The site addressed here on the ribonuclease VapC poses a mixed chemical problem. Phenylalanine, isoleucine and leucine side chains lie among charged and polar groups, many of them glutamates. A binder has to cover the nonpolar surface without stripping water from charges that it cannot then pair.

Target sequence: MVLVDTSVWIDFFNSQENEKVSQLKEAISNNEDIAICGVILTEVLQGIKNKKEYELVKEIFESLSYLEMNKIIFTDAANIYRNLRKAGITIRKPVDCMIASVAMNYKIALIHNDKDFDPIEEKLNLIQY

Starting minibinder, 63 residues: QEDGDQVEILAKLFIRRIKKVRRRSERKGNKKSFKKQVAYLFERFLALSKIIAKKEKKKKKKQ

The predicted pose of the binder on its target:
Amino acid sequence: MVLVDTSVWIDFFNSQENEKVSQLKEAISNNEDIAICGVILTEVLQGIKNKKEYELVKEIFESLSYLEMNKIIFTDAANIYRNLRKAGITIRKPVDCMIASVAMNYKIALIHNDKDFDPIEEKLNLIQY
Amino acid sequence: QEDGDQVEILAKLFIRRIKKVRRRSERKGNKKSFKKQVAYLFERFLALSKIIAKKEKKKKKKQ
């Protein structure tokens, strides 16, 4: 099972070609279980202006595993943010800590194309894909 | 690059969706509902693949 971040989904649906989109395509082709969480779902869908495309992407996301976010995941996300701040690192988007917390609590790799995850991977137990 | 690469990946995702719908239909024993849902999902797949293929062609022309 692999968690796929918002940035990679946006690039995939926009037909962008990069290493992370290739990793997503390979995971799908290898019958790997592909996961999202509520924050990722919201961020992807809110960025789609075309109503027809919005409904179609929403339908394709029904094929994925949906990982629930509970109080422990949200508390751990806050701890991730606090730990990095103590090390002099400020995460620009608090939702990135929430996404990292999901991946770490479920013990799965994250596919992402957002540099804000790099310090989480380097200093904590976030698994790279 | 072929326009079919992205469409093939989308097809695999819609096949996963159809399999989930089939498993639910088998527990409920409603074949008419399953066939209707499959036809609906296939139409959705074709519509999305056209949108994605248009984006892929537009990107290639820009480089």

Nothing was tested at the bench, so all structures and all changes in binding described here are a model's predictions.

The starting design met the target with two helices. Its first helix lay against the target's F12, K25, I28 and I60 and reached S63, while its second ran past the target's E59, L56 and E53 toward F13 and the loop containing S15. Each trial made one or two replacements in the best design up to that point, called the working design.

## Trial 1: I9D and A47F

The replacements I9D and A47F were made together. The binder's I9, in the first helix, had been nestled among the target's F12, K25 and I28, and A47, in the second, had rested on the target's L56.

Predicted binding was far weaker, and the starting design was retained. The variant could not be placed on the target with confidence, so its contacts were unknown. Aspartate would put a charge against nonpolar side chains, and phenylalanine might crowd a space that had held only a methyl group. Either could have been responsible, and the trial did not separate them.

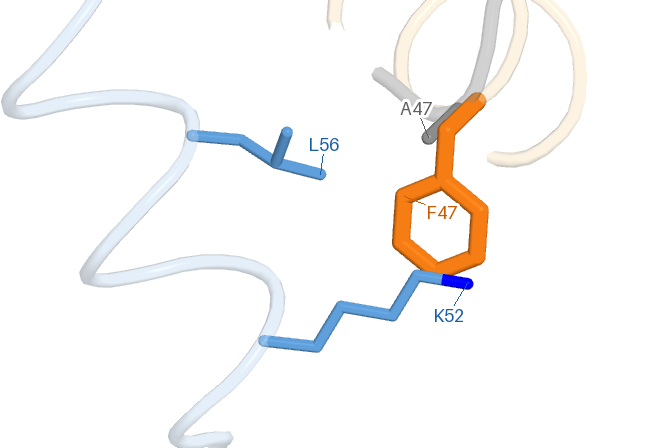
A47F is shown with the variant laid onto the earlier design's pose, the old side chain in gray, the new one in orange and the target's K52 and L56 in blue. In every panel, a dashed line is a polar contact in that particular model; the text counts only contacts that most of the models share.

## Trial 2: Q6N

Q6N shortened an amide side chain near the start of the first helix. The glutamine had touched the target's F12 and formed hydrogen bonds to its backbone and to the target's K25.

The variant was a better predicted binder and became the working design. Asparagine kept the hydrogen bond to K25 but gave up the contacts with F12, so the contacts alone did not explain the gain. Possibly the shorter side chain reached the lysine with less strain or less loss of freedom.

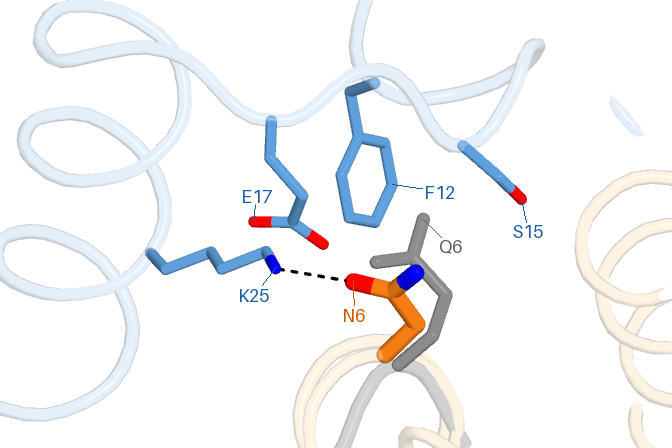
Q6N is shown with the target's F12, S15, E17 and K25.

## Trial 3: L10I

In the first helix, L10I exchanged a leucine lying against the target's F12 for its isomer, which branches closer to the backbone.

Computed binding hardly moved, and leucine stayed. Isoleucine met the same aromatic ring, which suggested that this contact was insensitive to where the side chain branched.

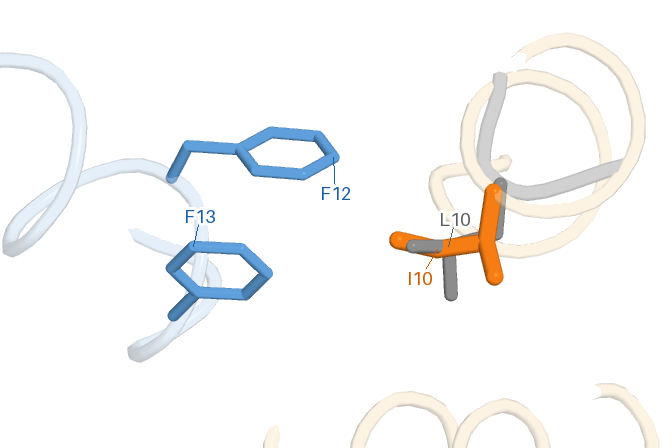
L10I is shown beside the target's F12 and F13.

## Trial 4: E56T

E56T removed a negative charge late in the binder's second helix, where the glutamate had only grazed the target's S15.

The replacement was expected neither to help nor to hurt, and it was not kept. Threonine formed a hydrogen bond to S15. Elsewhere, the binder's R44 gained a salt bridge with the target's E59, and the binder's E2 and K55 came against the target's E17 and N14, respectively. Polar contacts at the edge of an interface compete with water, which may be why these additions brought no net benefit.

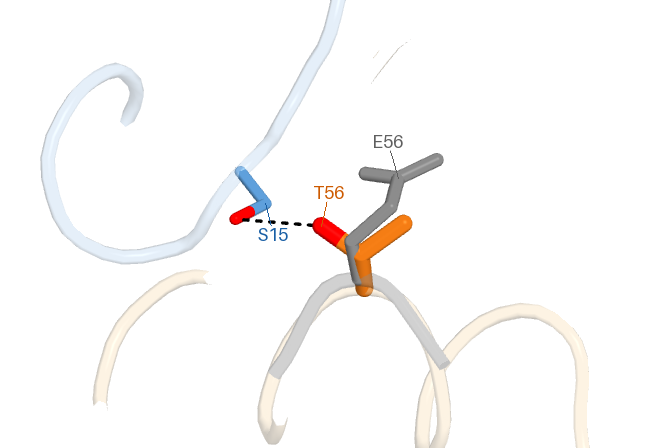
E56T is shown next to the target's S15.

## Trial 5: R17L and K59R

This trial combined R17L in the first helix with K59R in the second. The binder's R17 had formed a salt bridge with the target's E59 and lain along E62 and S63. The binder's K59 had donated a hydrogen bond to the backbone of the target's S15.

Predicted binding was much stronger, and both replacements entered the working design. Leucine stayed against E62 and S63 and also reached the target's I60, while the new arginine kept the S15 bond and leaned on Q16. The target's E59 found other partners, a hydrogen bond from the binder's Y40 and a salt bridge from R44, although it lost touch with the binder's L41. R44 also let go of the target's E55 backbone, and the binder's K55 settled against the target's N14.

A plausible reading was that leucine extended the nonpolar interface while the second helix took over the pairing of the glutamate. With both replacements arriving together, however, the gain could not be assigned to either.

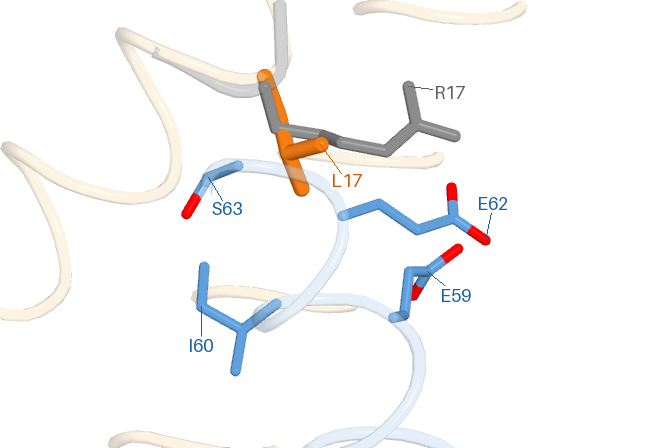
R17L is shown among the target's E59, I60, E62 and S63.

## Trial 6: K12L

K12L replaced a first-helix lysine that had lain across the target's I28 and S29.

The variant was an equally good predicted binder, and the working design kept its lysine. Leucine touched the same residues. The hydrocarbon stem of lysine had probably been supplying all the nonpolar contact that this spot could use.

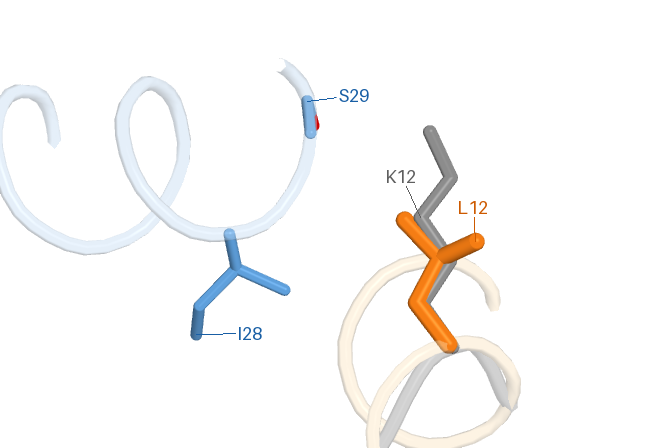
K12L is shown against the target's I28 and S29.

## Trial 7: I52M

I52M put a longer, unbranched side chain into the second helix. The isoleucine had contacted the target's F13, and its backbone had been hydrogen-bonded to the target's S15.

Computed binding went up, and the replacement was carried forward. Methionine preserved those interactions and reached the target's F12 as well. The binder's L41 regained contact with the target's E59, while the binder's K55 lost its hydrogen bond to the F13 backbone. The likely reason for the gain was that a flexible, sulfur-containing side chain could fit against both aromatic rings, where isoleucine had reached only F13.

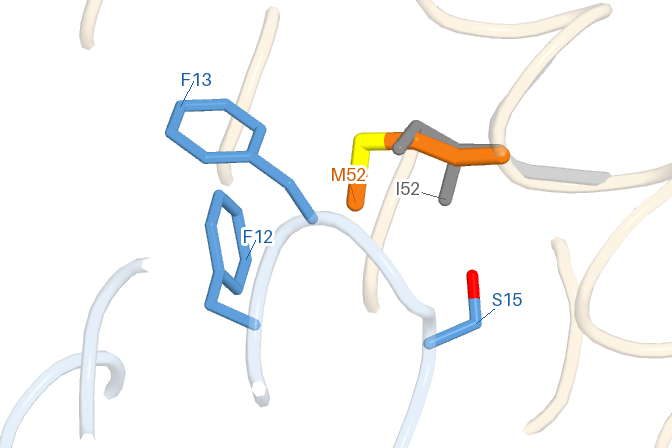
I52M is shown with the target's F12, F13 and S15.

## Trial 8: L10I with M52 present

L10I was tried in the new working design, where both the binder's L10 and its M52 touched the target's F12.

Predicted binding remained about level, so the replacement was set aside. Isoleucine contacted the target's I60 in addition to F12, but the binder's L41 slipped away from the target's E59. These small shifts may have offset each other, or both may have been too minor to matter.

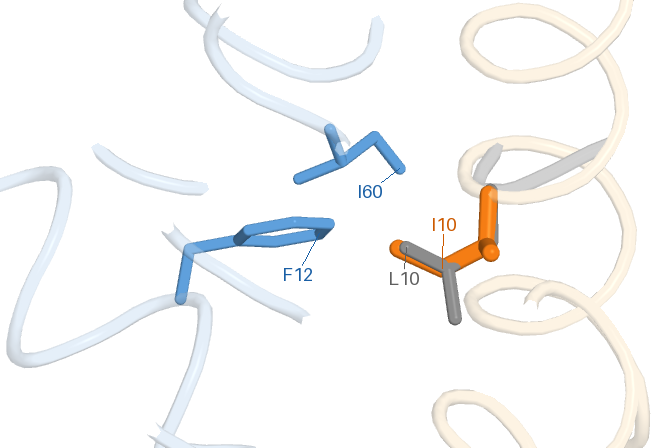
L10I is shown with the target's F12 and I60.

## Trial 9: L48P

L48P altered a position within the second helix, where leucine had bridged the target's L56 and I60.

This replacement was expected to hurt badly and was discarded. No reliable bound arrangement emerged. Proline lacks the backbone amide hydrogen that a helix needs, and its ring cannot reach as far as leucine does. It probably both distorted the helix and uncovered nonpolar target surface, though the share of each effect was unknown.

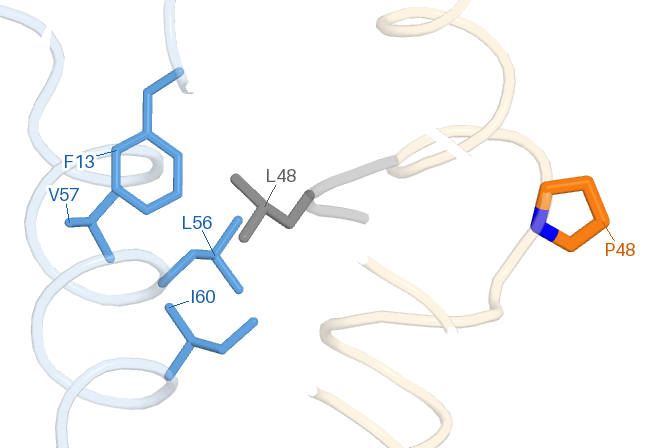
L48P is shown near the target's F13, L56, V57 and I60, with the variant laid onto the earlier design's pose.

## Trial 10: R59Q

R59Q made a position near the end of the second helix neutral. In the working design, the binder's R59 had hydrogen-bonded to the target's S15 backbone, touched Q16 and formed a salt bridge with E17.

Computed binding was essentially unchanged, and arginine was retained. Glutamine merely brushed the target's N14, S15 and Q16. Since the hydrogen bond and salt bridge disappeared without a clear penalty, they probably contributed little at this edge of the site.

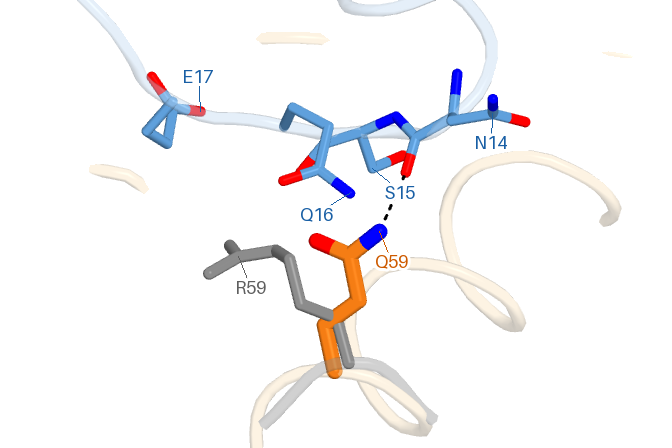
R59Q is shown beside the target's N14, S15, Q16 and E17.

## Trial 11: L10I and S33L

Here L10I was paired with S33L. The binder's L10 had rested on the target's F12, whereas S33, in the second helix, had made no lasting contact with the target.

The variant was neither a better nor a poorer predicted binder, and neither replacement was adopted. Isoleucine still met F12, the new leucine also stayed clear of the target, and the binder's R59 lost its salt bridge with the target's E17. Nonpolar surface added away from the interface presumably had nothing to bury against.

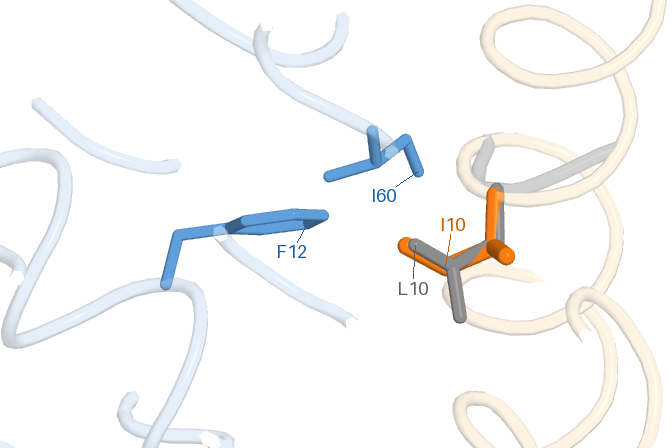
L10I is shown near the target's F12 and I60.

## Trial 12: A47E

A47E introduced a negative charge at the second-helix alanine that had touched the target's L56.

Predicted binding held roughly steady, and alanine remained. Glutamate kept the contact with L56, while the binder's L41 lost its contact with the target's E59. The position probably lay at the rim, where the stem of the side chain could meet leucine and the carboxylate could stay in water.

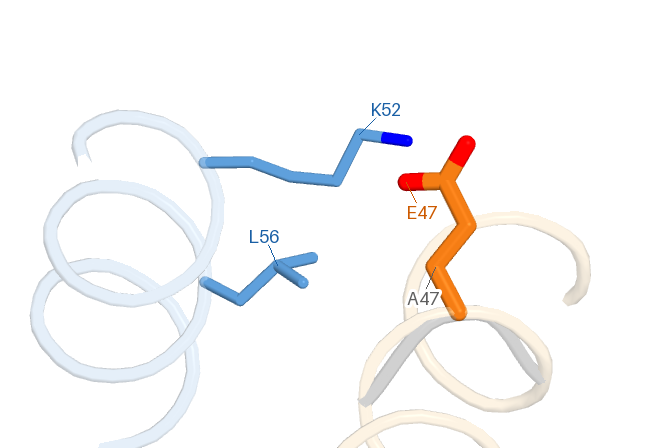
A47E is shown with the target's K52 and L56.

## Trial 13: A47M

A47M offered the target's L56 a long nonpolar side chain in place of the same alanine.

Computed binding went neither up nor down appreciably, and the working design stood. Methionine touched L56 and found no further partner, again suggesting a partly exposed position. This tolerance of longer side chains made I9D the more likely cause of the loss in trial 1, although the rigid phenylalanine ring was never tested alone.

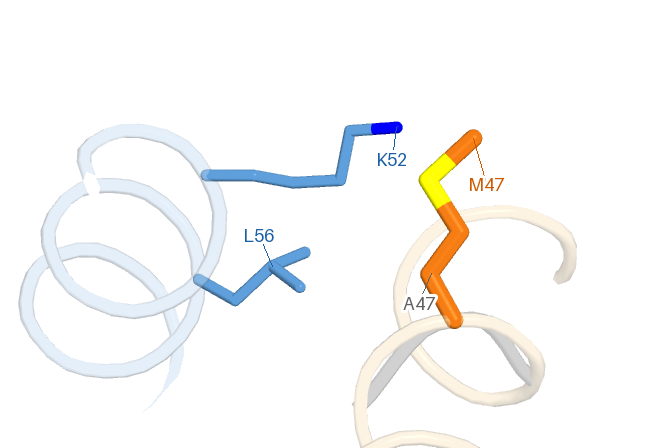
A47M is shown with the target's K52 and L56.

## Trial 14: R59H

R59H substituted a shorter, mostly neutral ring for the binder's arginine, which had engaged the target's S15, Q16 and E17.

The replacement was expected to make little difference and was not carried forward. Histidine formed hydrogen bonds to the target's N14 backbone and to Q16, and lay against S15 and Q16, with no salt bridge to E17. Like the glutamine variant, it suggested that this loop could accept several polar partners without preferring one.

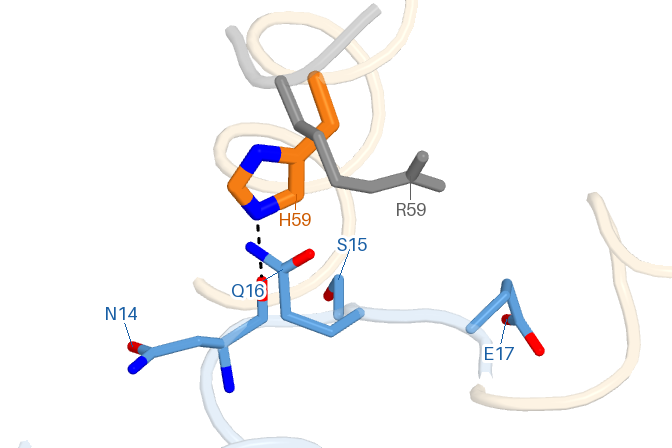
R59H is shown beside the target's N14, S15, Q16 and E17.

## Trial 15: S33L and A47E

S33L and A47E were combined in the second helix. The serine had had no consistent partner on the target, and the alanine had sat against the target's L56.

The pair left predicted binding about where it was, and the working design was unchanged. Leucine remained out of contact and glutamate met L56, while the binder's L17 and L41 both lost touch with the target's E59. Those contacts were probably marginal, and the two replacements showed no sign of cooperating.

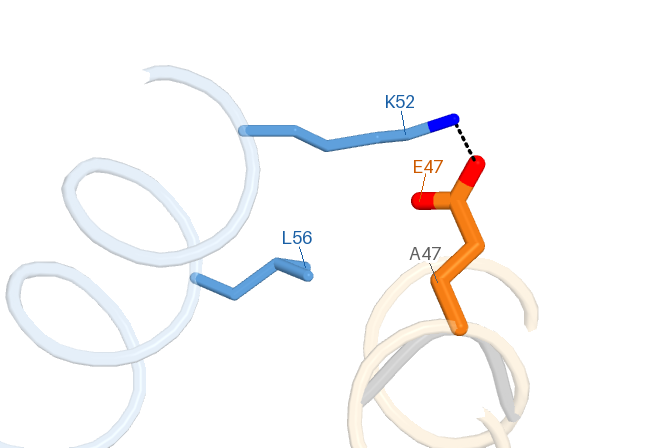
A47E is shown near the target's K52 and L56.

## Trial 16: K12L with M52 present

K12L was revisited in the design carrying M52, where the binder's lysine still lay over the target's I28 and S29.

Computed binding stayed much the same, and lysine was kept. Leucine touched I28 but this time missed S29. As before, a more hydrophobic side chain seemed to add nothing to what the lysine stem provided.

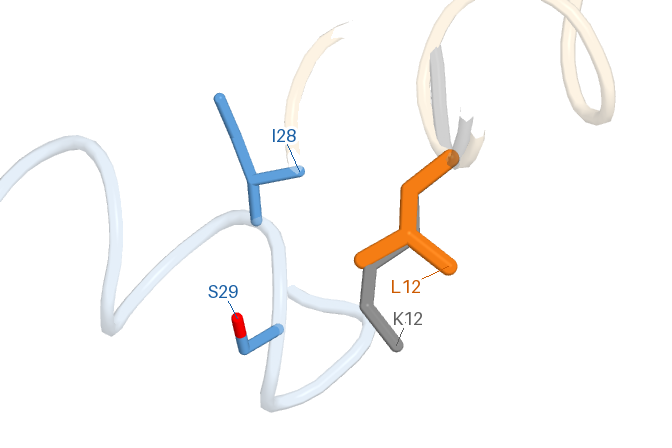
K12L is shown with the target's I28 and S29.

## The resulting design

The best design overall came from trial 7 and carried Q6N, R17L, I52M and K59R. It was a far better predicted binder than the starting design, and its interface was modelled with confidence.

Final sequence: QEDGDNVEILAKLFIRLIKKVRRRSERKGNKKSFKKQVAYLFERFLALSKIMAKKEKKRKKKQ

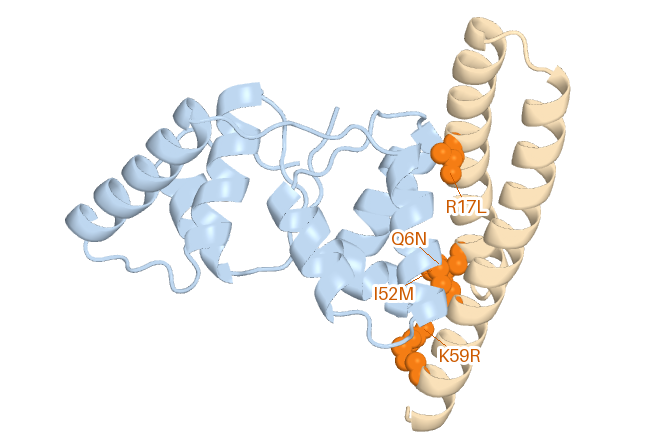
The whole final complex is shown with the target in pale blue, the binder in pale orange and the side chains that differ from the start as orange spheres.

## What this target wants from a binder

The predictions favored nonpolar cover over the target's F12, F13, I28, L56 and I60. The binder's I9, L10, L13, F14, L48 and M52 supplied most of it, although L13 and F14 were never varied. Methionine, reaching both phenylalanines, was preferred to isoleucine at binder position 52, while position 10 accepted leucine or isoleucine. Leucine at position 17 was favored in combination with arginine at 59. The later indifference of position 59 pointed toward the leucine, without isolating it.

Around that center, the models favored asparagine over glutamine at binder position 6, facing the target's K25. The final design also paired the binder's Y40 and R44 with the target's E59, K55 with the target's N14 and E53, and R16 and K20 with target backbone groups, though none of these binder residues was tested by replacement. The replacements tried at binder positions 12, 33, 47, 56 and 59 offered no predicted gain when made alone or in pairs that left the outcome level.

The predictions argued most strongly against proline at position 48 and against aspartate at 9 combined with phenylalanine at 47. They favored keeping both helices intact and the center of the interface nonpolar, with charges left at the rim.